# Substitutions in an antibody Fv modelled against kiwifruit cysteine proteinase inhibitor 1

The target was cysteine proteinase inhibitor 1 from Actinidia chinensis var. chinensis.

Target sequence: GRKRVAAGGWRPIENLNSAEVQDVAQFAVSEHNKQANDELQYQSVVRGYTQVVAGTNYRLVIAAKDGAVVGNYEAVVWDKPWMHFRNLTSFRKV

Starting Fv: VH: QVQLQQWGAGLLKPSETLSLTCAVYGGFSSISFWSWIRQPPGKGLEWIGEINRKGNTHYNPSLKSRVTMSVDTSKNQFSLKVSSVTAADTAVYFCARTRPPIGGFDVWGKGTTVTVSS VL: QSVLTQPPSASGTPGQRVSISCSGSSSNIGLYDVWWYQQLPGTAPKLLIFGDDERPSGVPDRFSGSKSGTSASLAISGLRSEDEADYYCAAGPLSSKLYVFGTGTKVTVL

A model of the two together, with the target as the first chain:
């Protein structure tokens, strides 16, 4: 596991309820469902970090329902809106 | 394992259009971005612009009025055009790749020397 | 526009440690990843360091990167004659979505 709070540019997200953060989190769950043939229901963002490189790299802990059970999932998404690029790099239950 | 080979005309007169092509071997991935970077003689590096496989572009504002990049996915190639060249455009031009998670230019072409006569 | 400033030159003898600074600001190096590139004479640049301090596969561990505040540093330990090259830092775009390279440092092995 990587810890990059100060070095490497990962910063805690202050407003988890922003439209931008929620849109990325919903994308992550939707993309995971498509790739893994899964049916998770997005609930909320529990915590997250951003890293500004060429675009924004998000590391989010997302609450999502798997049937009746809510679990936490870590997603990494690279977002470069001016290039119409968004990629789910990893997704795992935590 | 990705390799870049580049070519184009090396000697131009002022006002002509510079045209360079870069071929991608070993993977023309949808998660990669393909850039042109130039280096005037004895000077540092200047990023010109980037293109993705879908043809979306983003250019250095200092050059954007004269720059056009394009992609040919059937040939796994991308290209640079710089219009209205002057002596200030004399440089070695490199194509290069970036991709997640590195974010920097991890694969480079060998460079093409372009000279604009005075 | 923001500039990433490097010393024009640095030198050492074989076996020494040479450090190259990259001075920026709180709005670039203080916020974003730093990359380092090596450019041997007559060749294309090669990525040495990404993510401030990570090495790509094939880069020897005698090359190391670090960052403190608004300044980054590349260190070359066990200096060898083949390390004679130009070295460039780069940092992510401030708010302008650009790739910005430092001014460059020529390393000479004496």
């Amino acid at each position: 596991g990587r810890k990059r709070v100060a070095a490497g540019g990962w910063r805690p997200i202050e407003n988890l309820n922003s439209a931008e953060v929620q849109d990325v989190a919903q994308f992550a769950v939707s993309e995971h469902n498509k790739q893994a043939n899964d049916e998770l229901q997005y609930q909320s963002v529990v915590r997250g970090y951003t890293q500004v490189v060429a675009g924004t790299n998000y590391r989010l802990v997302i609450a999502a329902k798997d049937g009746a059970v809510v679990g936490n999932y870590e997603a990494v998404v690279w977002d470069k809106p001016w290039m119409h690029f968004r990629n789910l790099t990893s997704f795992r239950k935590v | 394992q990705v390799q870049l080979q580049q070519w184009g005309a090396g000697l131009l007169k002022p006002s002509e259009t510079l045209s360079l092509t870069c071929a991608v071997y070993g993977g023309f991935s949808s998660i990669s971005f393909w850039s042109w970077i130039r280096q005037p003689p004895g000077k540092g590096l200047e990023w010109i612009g980037e293109i993705n496989r879908k043809g979306n572009t983003h250019y250095n504002p200092s050059l954007k009025s004269r720059v056009t990049m394009s992609v040919d996915t059937s040939k796994n190639q991308f290209s640079l055009k710089v219009s209205s060249v002057t002596a200030a455009d004399t440089a070695v031009y490199f194509c290069a790749r970036t991709r997640p998670p590195i974010g920097g230019f991890d694969v480079w072409g060998k460079g093409t020397t372009v000279t604009v006569s005075s | 526009q923001s500039v990433l400033t490097q010393p024009p030159s640095a030198s050492g003898t074989p076996g020494q440690r040479v450090s190259i600074s990259c001075s920026g600001s709180s709005s670039n190096i203080g916020l974003y990843d730093v990359w380092w590139y090596q450019q041997l004479p007559g060749t294309a640049p090669k990525l040495l360091i990404f993510g401030d301090d990570e090495r790509p596969s094939g880069v020897p561990d005698r090359f190391s990167g670090s960052k403190s505040g608004t300044s980054a540093s590349l260190a070359i330990s066990g200096l060898r004659s083949e390390d004679e090259a130009d070295y460039y830092c780069a940092a992510g775009p401030l708010s302008s979505k650009l790739y910005v390279f430092g001014t460059g440092t020529k390393v000479t092995v004496l």

All structures and effects on binding were computed predictions, and none was measured.

## The heavy-chain loops and their light-chain neighbours

Design 1 changed H:Ser30 to Tyr, H:Ile31 to Val and H:Glu50 to Asp (H: and L: mark the binder's heavy and light chains, each numbered sequentially; target residues have no prefix). The starting Fv had no reliable placement on the target, and the substitutions left predicted binding equally poor. No contacts could be assigned, and the start remained the reference, the best design so far.

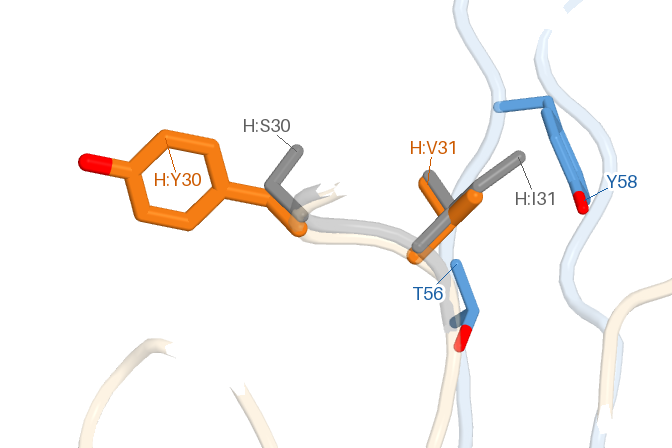
H:Ile31 to Val and H:Ser30 to Tyr near Thr56 and Tyr58, with the old binder overlaid on the new pose, old side chains gray, new ones orange and target residues blue. Only one of the repeated predictions is pictured each time, with dashes for its possible hydrogen bonds; the discussion ignores those that don't recur across predictions.

Design 2 changed only H:Phe33 to Leu. In silico, affinity was on par with the reference. Neither Fv docked convincingly, so the comparison said little about this position.

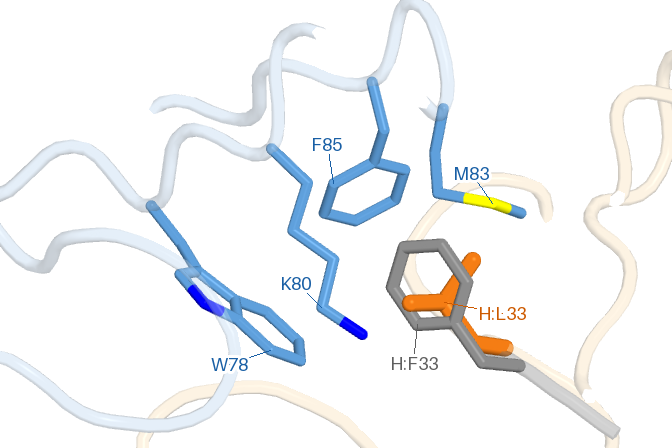
H:Phe33 to Leu beside Trp78, Lys80, Met83 and Phe85.

Design 3 combined H:Thr98 to Glu, H:Pro101 to His and L:Tyr32 to Ser. Predicted recognition improved greatly, and this became the reference. In the now defined pose, H:Glu98 formed a salt bridge with Lys80, H:His101 rested against Thr89 and L:Ser32 grazed Val52. The charge pair may have anchored the complex, although no substitution was tested alone.

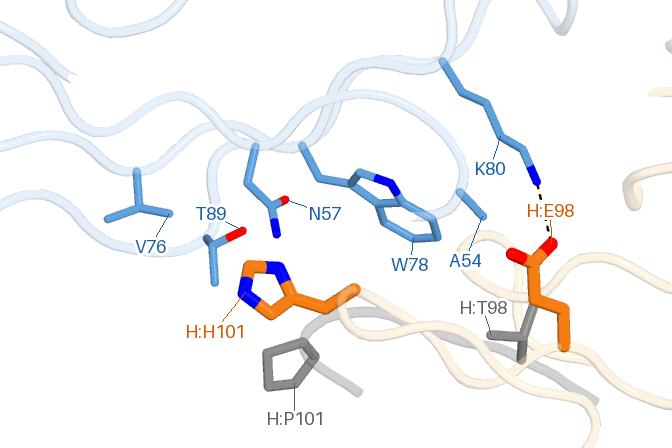
H:Pro101 to His and H:Thr98 to Glu with Asn57, Trp78, Lys80 and Thr89.

Design 4 changed H:Phe33 to Leu, H:His101 to Leu and L:Leu31 to Gln. The phenylalanine had nestled among Trp78, Lys80, Met83 and Phe85, the histidine had met Thr89, and L:Leu31 had brushed Arg11 and Val52. The variant was predicted to bind far less tightly and was dropped. Its placement became uncertain, possibly because leucine filled the largely hydrophobic patch less well than H:Phe33.

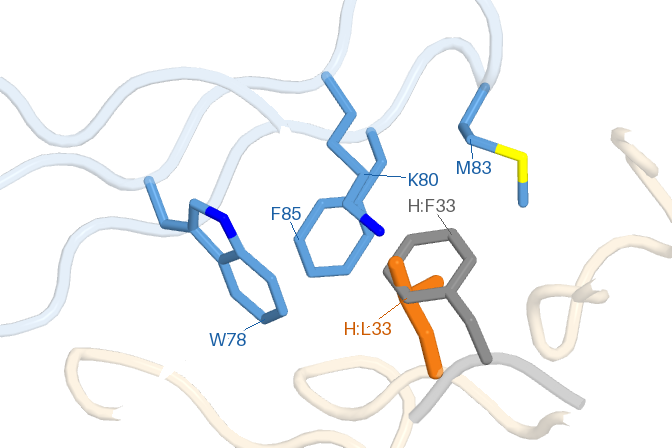
H:Phe33 to Leu facing Trp78, Lys80, Met83 and Phe85.

## The light-chain loops and the Gln51–Gly55 segment

Design 5 returned H:His101 to Pro and changed both L:Asp33 and L:Asp52 to Asn. The histidine had contacted Thr89, L:Asp33 had skimmed Gly8 and Gln51–Val53, and L:Asp52 had no stable partner. Modelled binding was essentially unchanged, and the reference stood. L:Asn33 hydrogen-bonded to Gln51 and, backbone to backbone, to Val52, but L:Tyr99 lost a hydrogen bond to Lys80, so gains and losses may have cancelled. Tolerance of proline suggested that the histidine had not been essential in design 3.

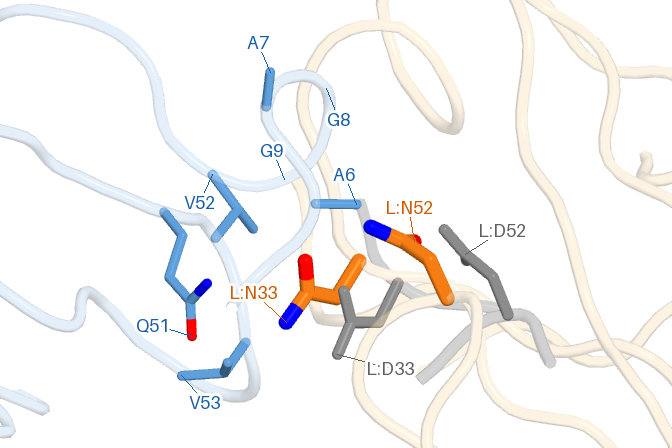
L:Asp33 to Asn and L:Asp52 to Asn near Ala6–Gly9 and Gln51–Val53.

Design 6 combined H:Phe33 to Leu, L:Asp52 to Asn and L:Pro93 to Glu. The proline had lain against Ala54 and Trp82. Computed affinity declined relative to the reference, and no dependable pose remained. Losing the phenyl ring or placing a charge beside nonpolar residues could each have been responsible.

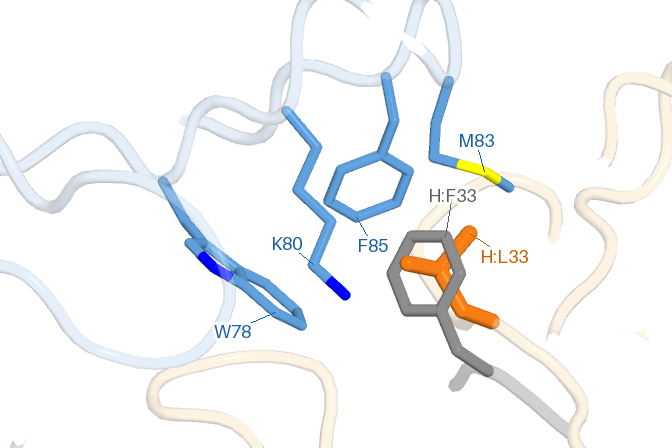
H:Phe33 to Leu with Trp78, Lys80, Met83 and Phe85.

Design 7 changed L:Gly92, which had only grazed Val53, to Phe. Predicted recognition was much improved, and this became the reference. The ring packed against Val53, Ala54 and Trp82, while L:Leu94 gained contacts with Gly55 and Trp82 and L:Pro93 lost its packing. The gain belonged to this single substitution, which probably buried nonpolar surface that glycine could not cover.

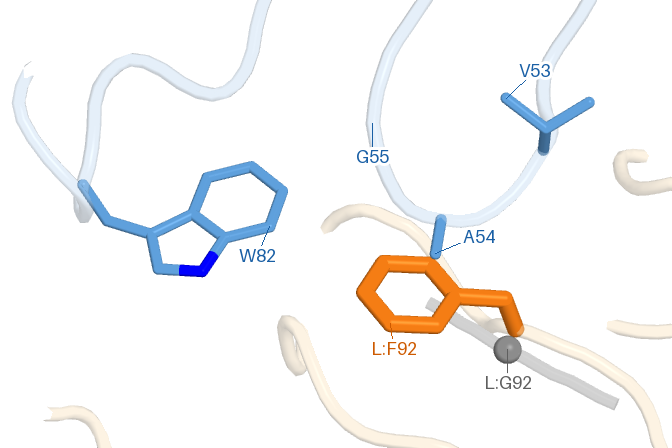
L:Gly92 to Phe among Val53, Ala54, Gly55 and Trp82.

## CDR-H1 and the patch around Phe85

Design 8 changed H:Ile31 to Gly, H:Phe33 to Leu and H:Gly103 to Pro. The first two residues had shared Phe85, whereas H:Gly103 had no persistent contact. The substitutions severely hurt predicted binding. H:Pro103 reached Val53, but H:Leu33, while keeping Trp78, Lys80 and Phe85, lost Met83. Hydrogen bonds from H:Glu50 to Trp82 and from the H:His101 backbone to Asn57 also disappeared, suggesting a wider shift of the interface.

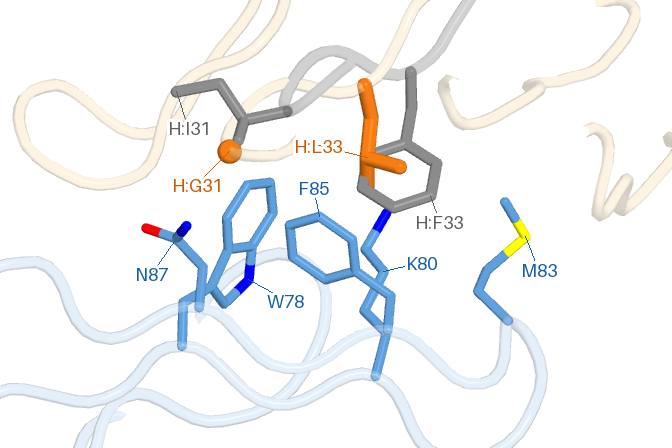
H:Phe33 to Leu and H:Ile31 to Gly near Trp78, Met83, Phe85 and Asn87.

Design 9 paired H:Phe33 to Leu and H:Gly103 to Pro with H:Ser32 to Tyr, at a position lacking a steady partner. In silico, affinity fell far below the reference. The tyrosine merely brushed Phe85, H:Leu33 again missed Met83, and the same two hydrogen bonds were lost. Proline's packing against Val53, Ala54 and Trp78 evidently did not compensate.

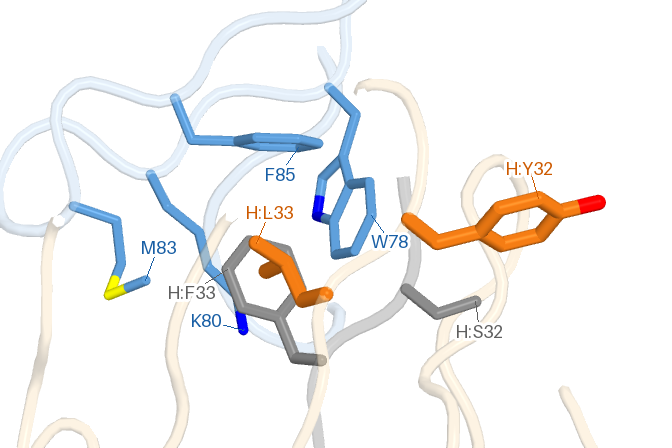
H:Phe33 to Leu and H:Ser32 to Tyr near Trp78, Lys80, Met83 and Phe85.

Design 10 isolated H:Ile31 to Gly, removing a side chain that had leaned on Phe85. Modelled recognition roughly equalled that of the reference, which was retained. Glycine made only glancing contact with Trp78 and Phe85. The isoleucine thus appeared dispensable, and its removal alone was unlikely to explain design 8.

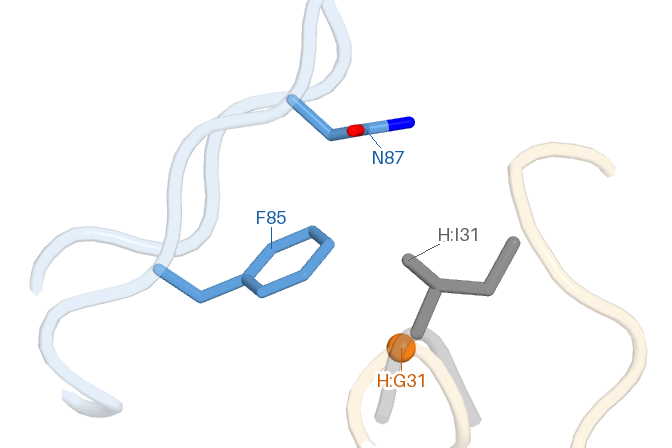
H:Ile31 to Gly beside Phe85 and Asn87.

## Contacts around Met83 and Val52

Design 11 changed H:Asn56 to Ile, L:Leu31 to Val and L:Ser32 to Ile. The asparagine had touched Met83 and hydrogen-bonded to its backbone, and both light-chain residues had contacted Val52. The variant was predicted to bind less tightly than the reference. H:Ile56 covered Met83 and His84 without the hydrogen bond, L:Ile32 kept Val52, and L:Val31 moved to Arg11. L:Gly30 lost its backbone hydrogen bond to Arg11 and L:Phe92 lost Val53, so the β-branched residues may have unsettled the light chain's fit.

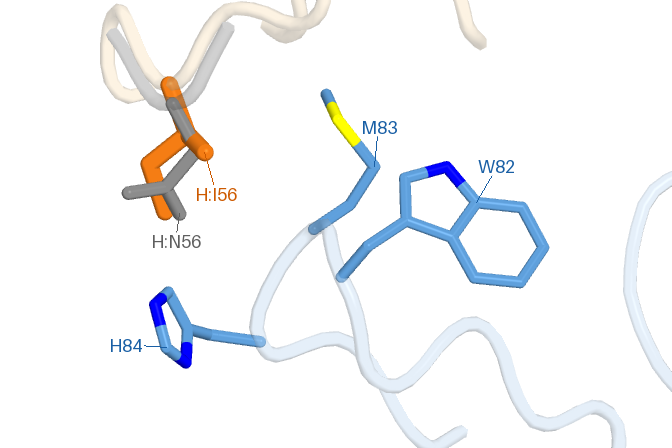
H:Asn56 to Ile beside Trp82, Met83 and His84.

Design 12 combined H:Ile31 to Gly and H:Phe33 to Leu, both at Phe85, with L:Leu31 to Arg, at Val52. These substitutions greatly weakened predicted binding. Arginine scarcely reached Val52, and the Met83 contact and two hydrogen bonds lost in designs 8 and 9 were lost again. H:Leu33, the only substitution common to all three, was the likeliest cause.

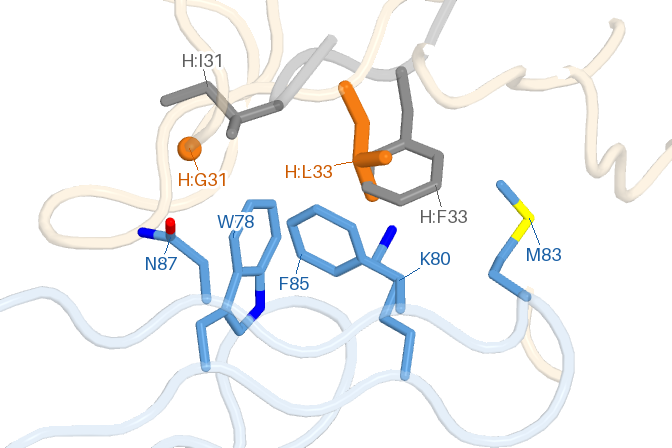
H:Phe33 to Leu and H:Ile31 to Gly with Trp78, Lys80, Met83 and Phe85.

## CDR-H3, CDR-L3 and CDR-H2

Design 13 changed H:His101 to Phe, L:Phe92 to Ala and L:Leu94 to Asp. The histidine had lain against Trp78 and Thr89, while the light-chain pair had spanned Val52–Gly55 and Trp82. Computed affinity declined relative to the reference. H:Phe101 kept the backbone hydrogen bond to Asn57 and reached Trp10 and Val76, but L:Ala92 retained only Ala54 and L:Asp94 made only faint contacts. Reduced hydrophobic cover of Val53 and Trp82 was a plausible cause, consistent with design 7.

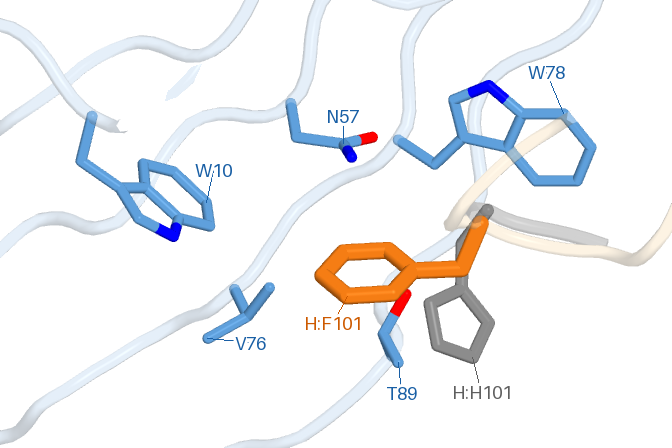
H:His101 to Phe among Trp10, Asn57, Val76, Trp78 and Thr89.

Design 14 changed H:Ser32 to Tyr, H:Asn56 to Tyr and L:Leu98 to Thr. Only the asparagine had consistently engaged the target, at Met83. Predicted recognition improved slightly, and this became the reference. H:Tyr56 lay across Met83 and His84, and the other two new residues made no lasting contact. The ring's broad surface may have helped, although isoleucine had reached the same partners in the poorer design 11.

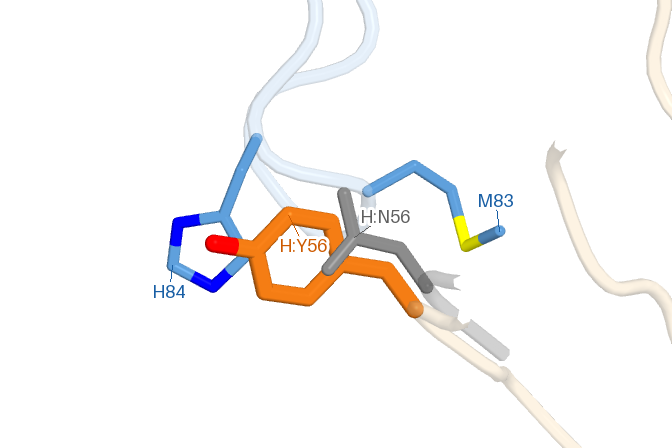
H:Asn56 to Tyr beside Met83 and His84.

Design 15 changed H:Tyr56 to Thr, H:His101 to Met and the framework residue L:Phe50 to Glu. The tyrosine had touched Met83 and His84, the histidine Asn57, Trp78 and Thr89, and L:Phe50 nothing consistently. The variant was predicted to bind about as tightly as the reference and was not adopted. H:Thr56 kept only Met83, H:Met101 preserved all three partners, and L:Asp33 gained a salt bridge with Arg2. Neither heavy-chain ring seemed essential, though gains elsewhere could have masked a cost.

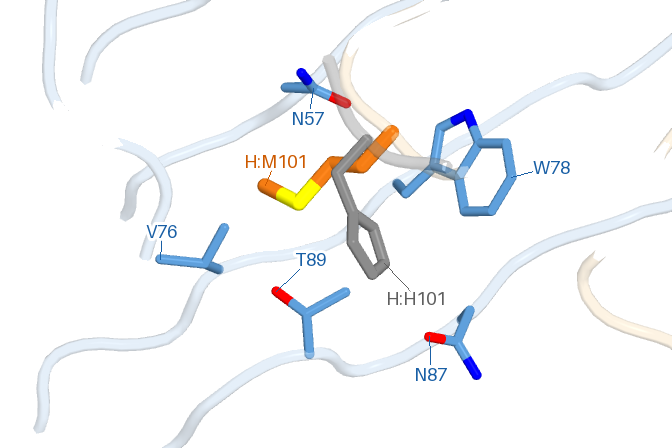
H:His101 to Met with Asn57, Val76, Trp78 and Thr89.

## The interface as a whole

Design 14 was the best overall, with a confidently modelled interface and far better predicted binding than the start. It carried the substitutions from designs 3, 7 and 14.

Final Fv: VH: QVQLQQWGAGLLKPSETLSLTCAVYGGFSSIYFWSWIRQPPGKGLEWIGEINRKGYTHYNPSLKSRVTMSVDTSKNQFSLKVSSVTAADTAVYFCARERPHIGGFDVWGKGTTVTVSS VL: QSVLTQPPSASGTPGQRVSISCSGSSSNIGLSDVWWYQQLPGTAPKLLIFGDDERPSGVPDRFSGSKSGTSASLAISGLRSEDEADYYCAAFPLSSKTYVFGTGTKVTVL

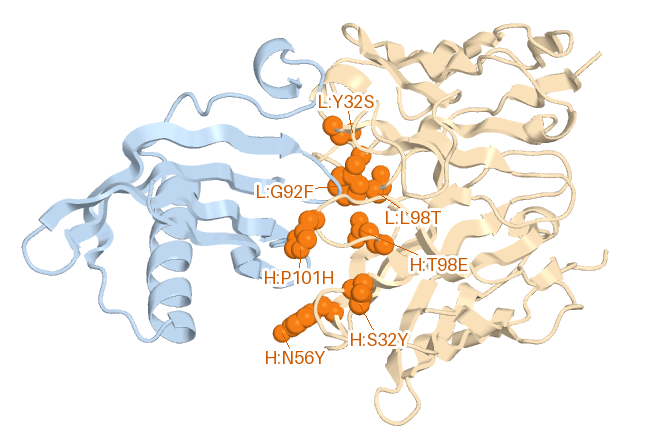
The final complex, with the target pale blue, the binder pale orange and side chains that differ from the start as orange spheres.

The predictions favored hydrophobic cover of two neighbouring patches. The clearest preference was for phenylalanine at L:92, against Val53, Ala54 and Trp82, with nonpolar L:Leu94 alongside. Combined substitutions also pointed to keeping H:Phe33 against Trp78, Lys80, Met83 and Phe85. In the favored model, acidic H:Glu50 and H:Glu98 paired with Lys80, and CDR-L1 hydrogen-bonded to Arg11, Gln51 and Val52, although these contributions were not isolated. H:31, H:56 and H:101 accepted more varied side chains. The predictions disfavored combinations that put leucine at H:33, shrank L:92, placed acidic residues at L:93 or L:94 beside Trp82, or replaced L:Leu31.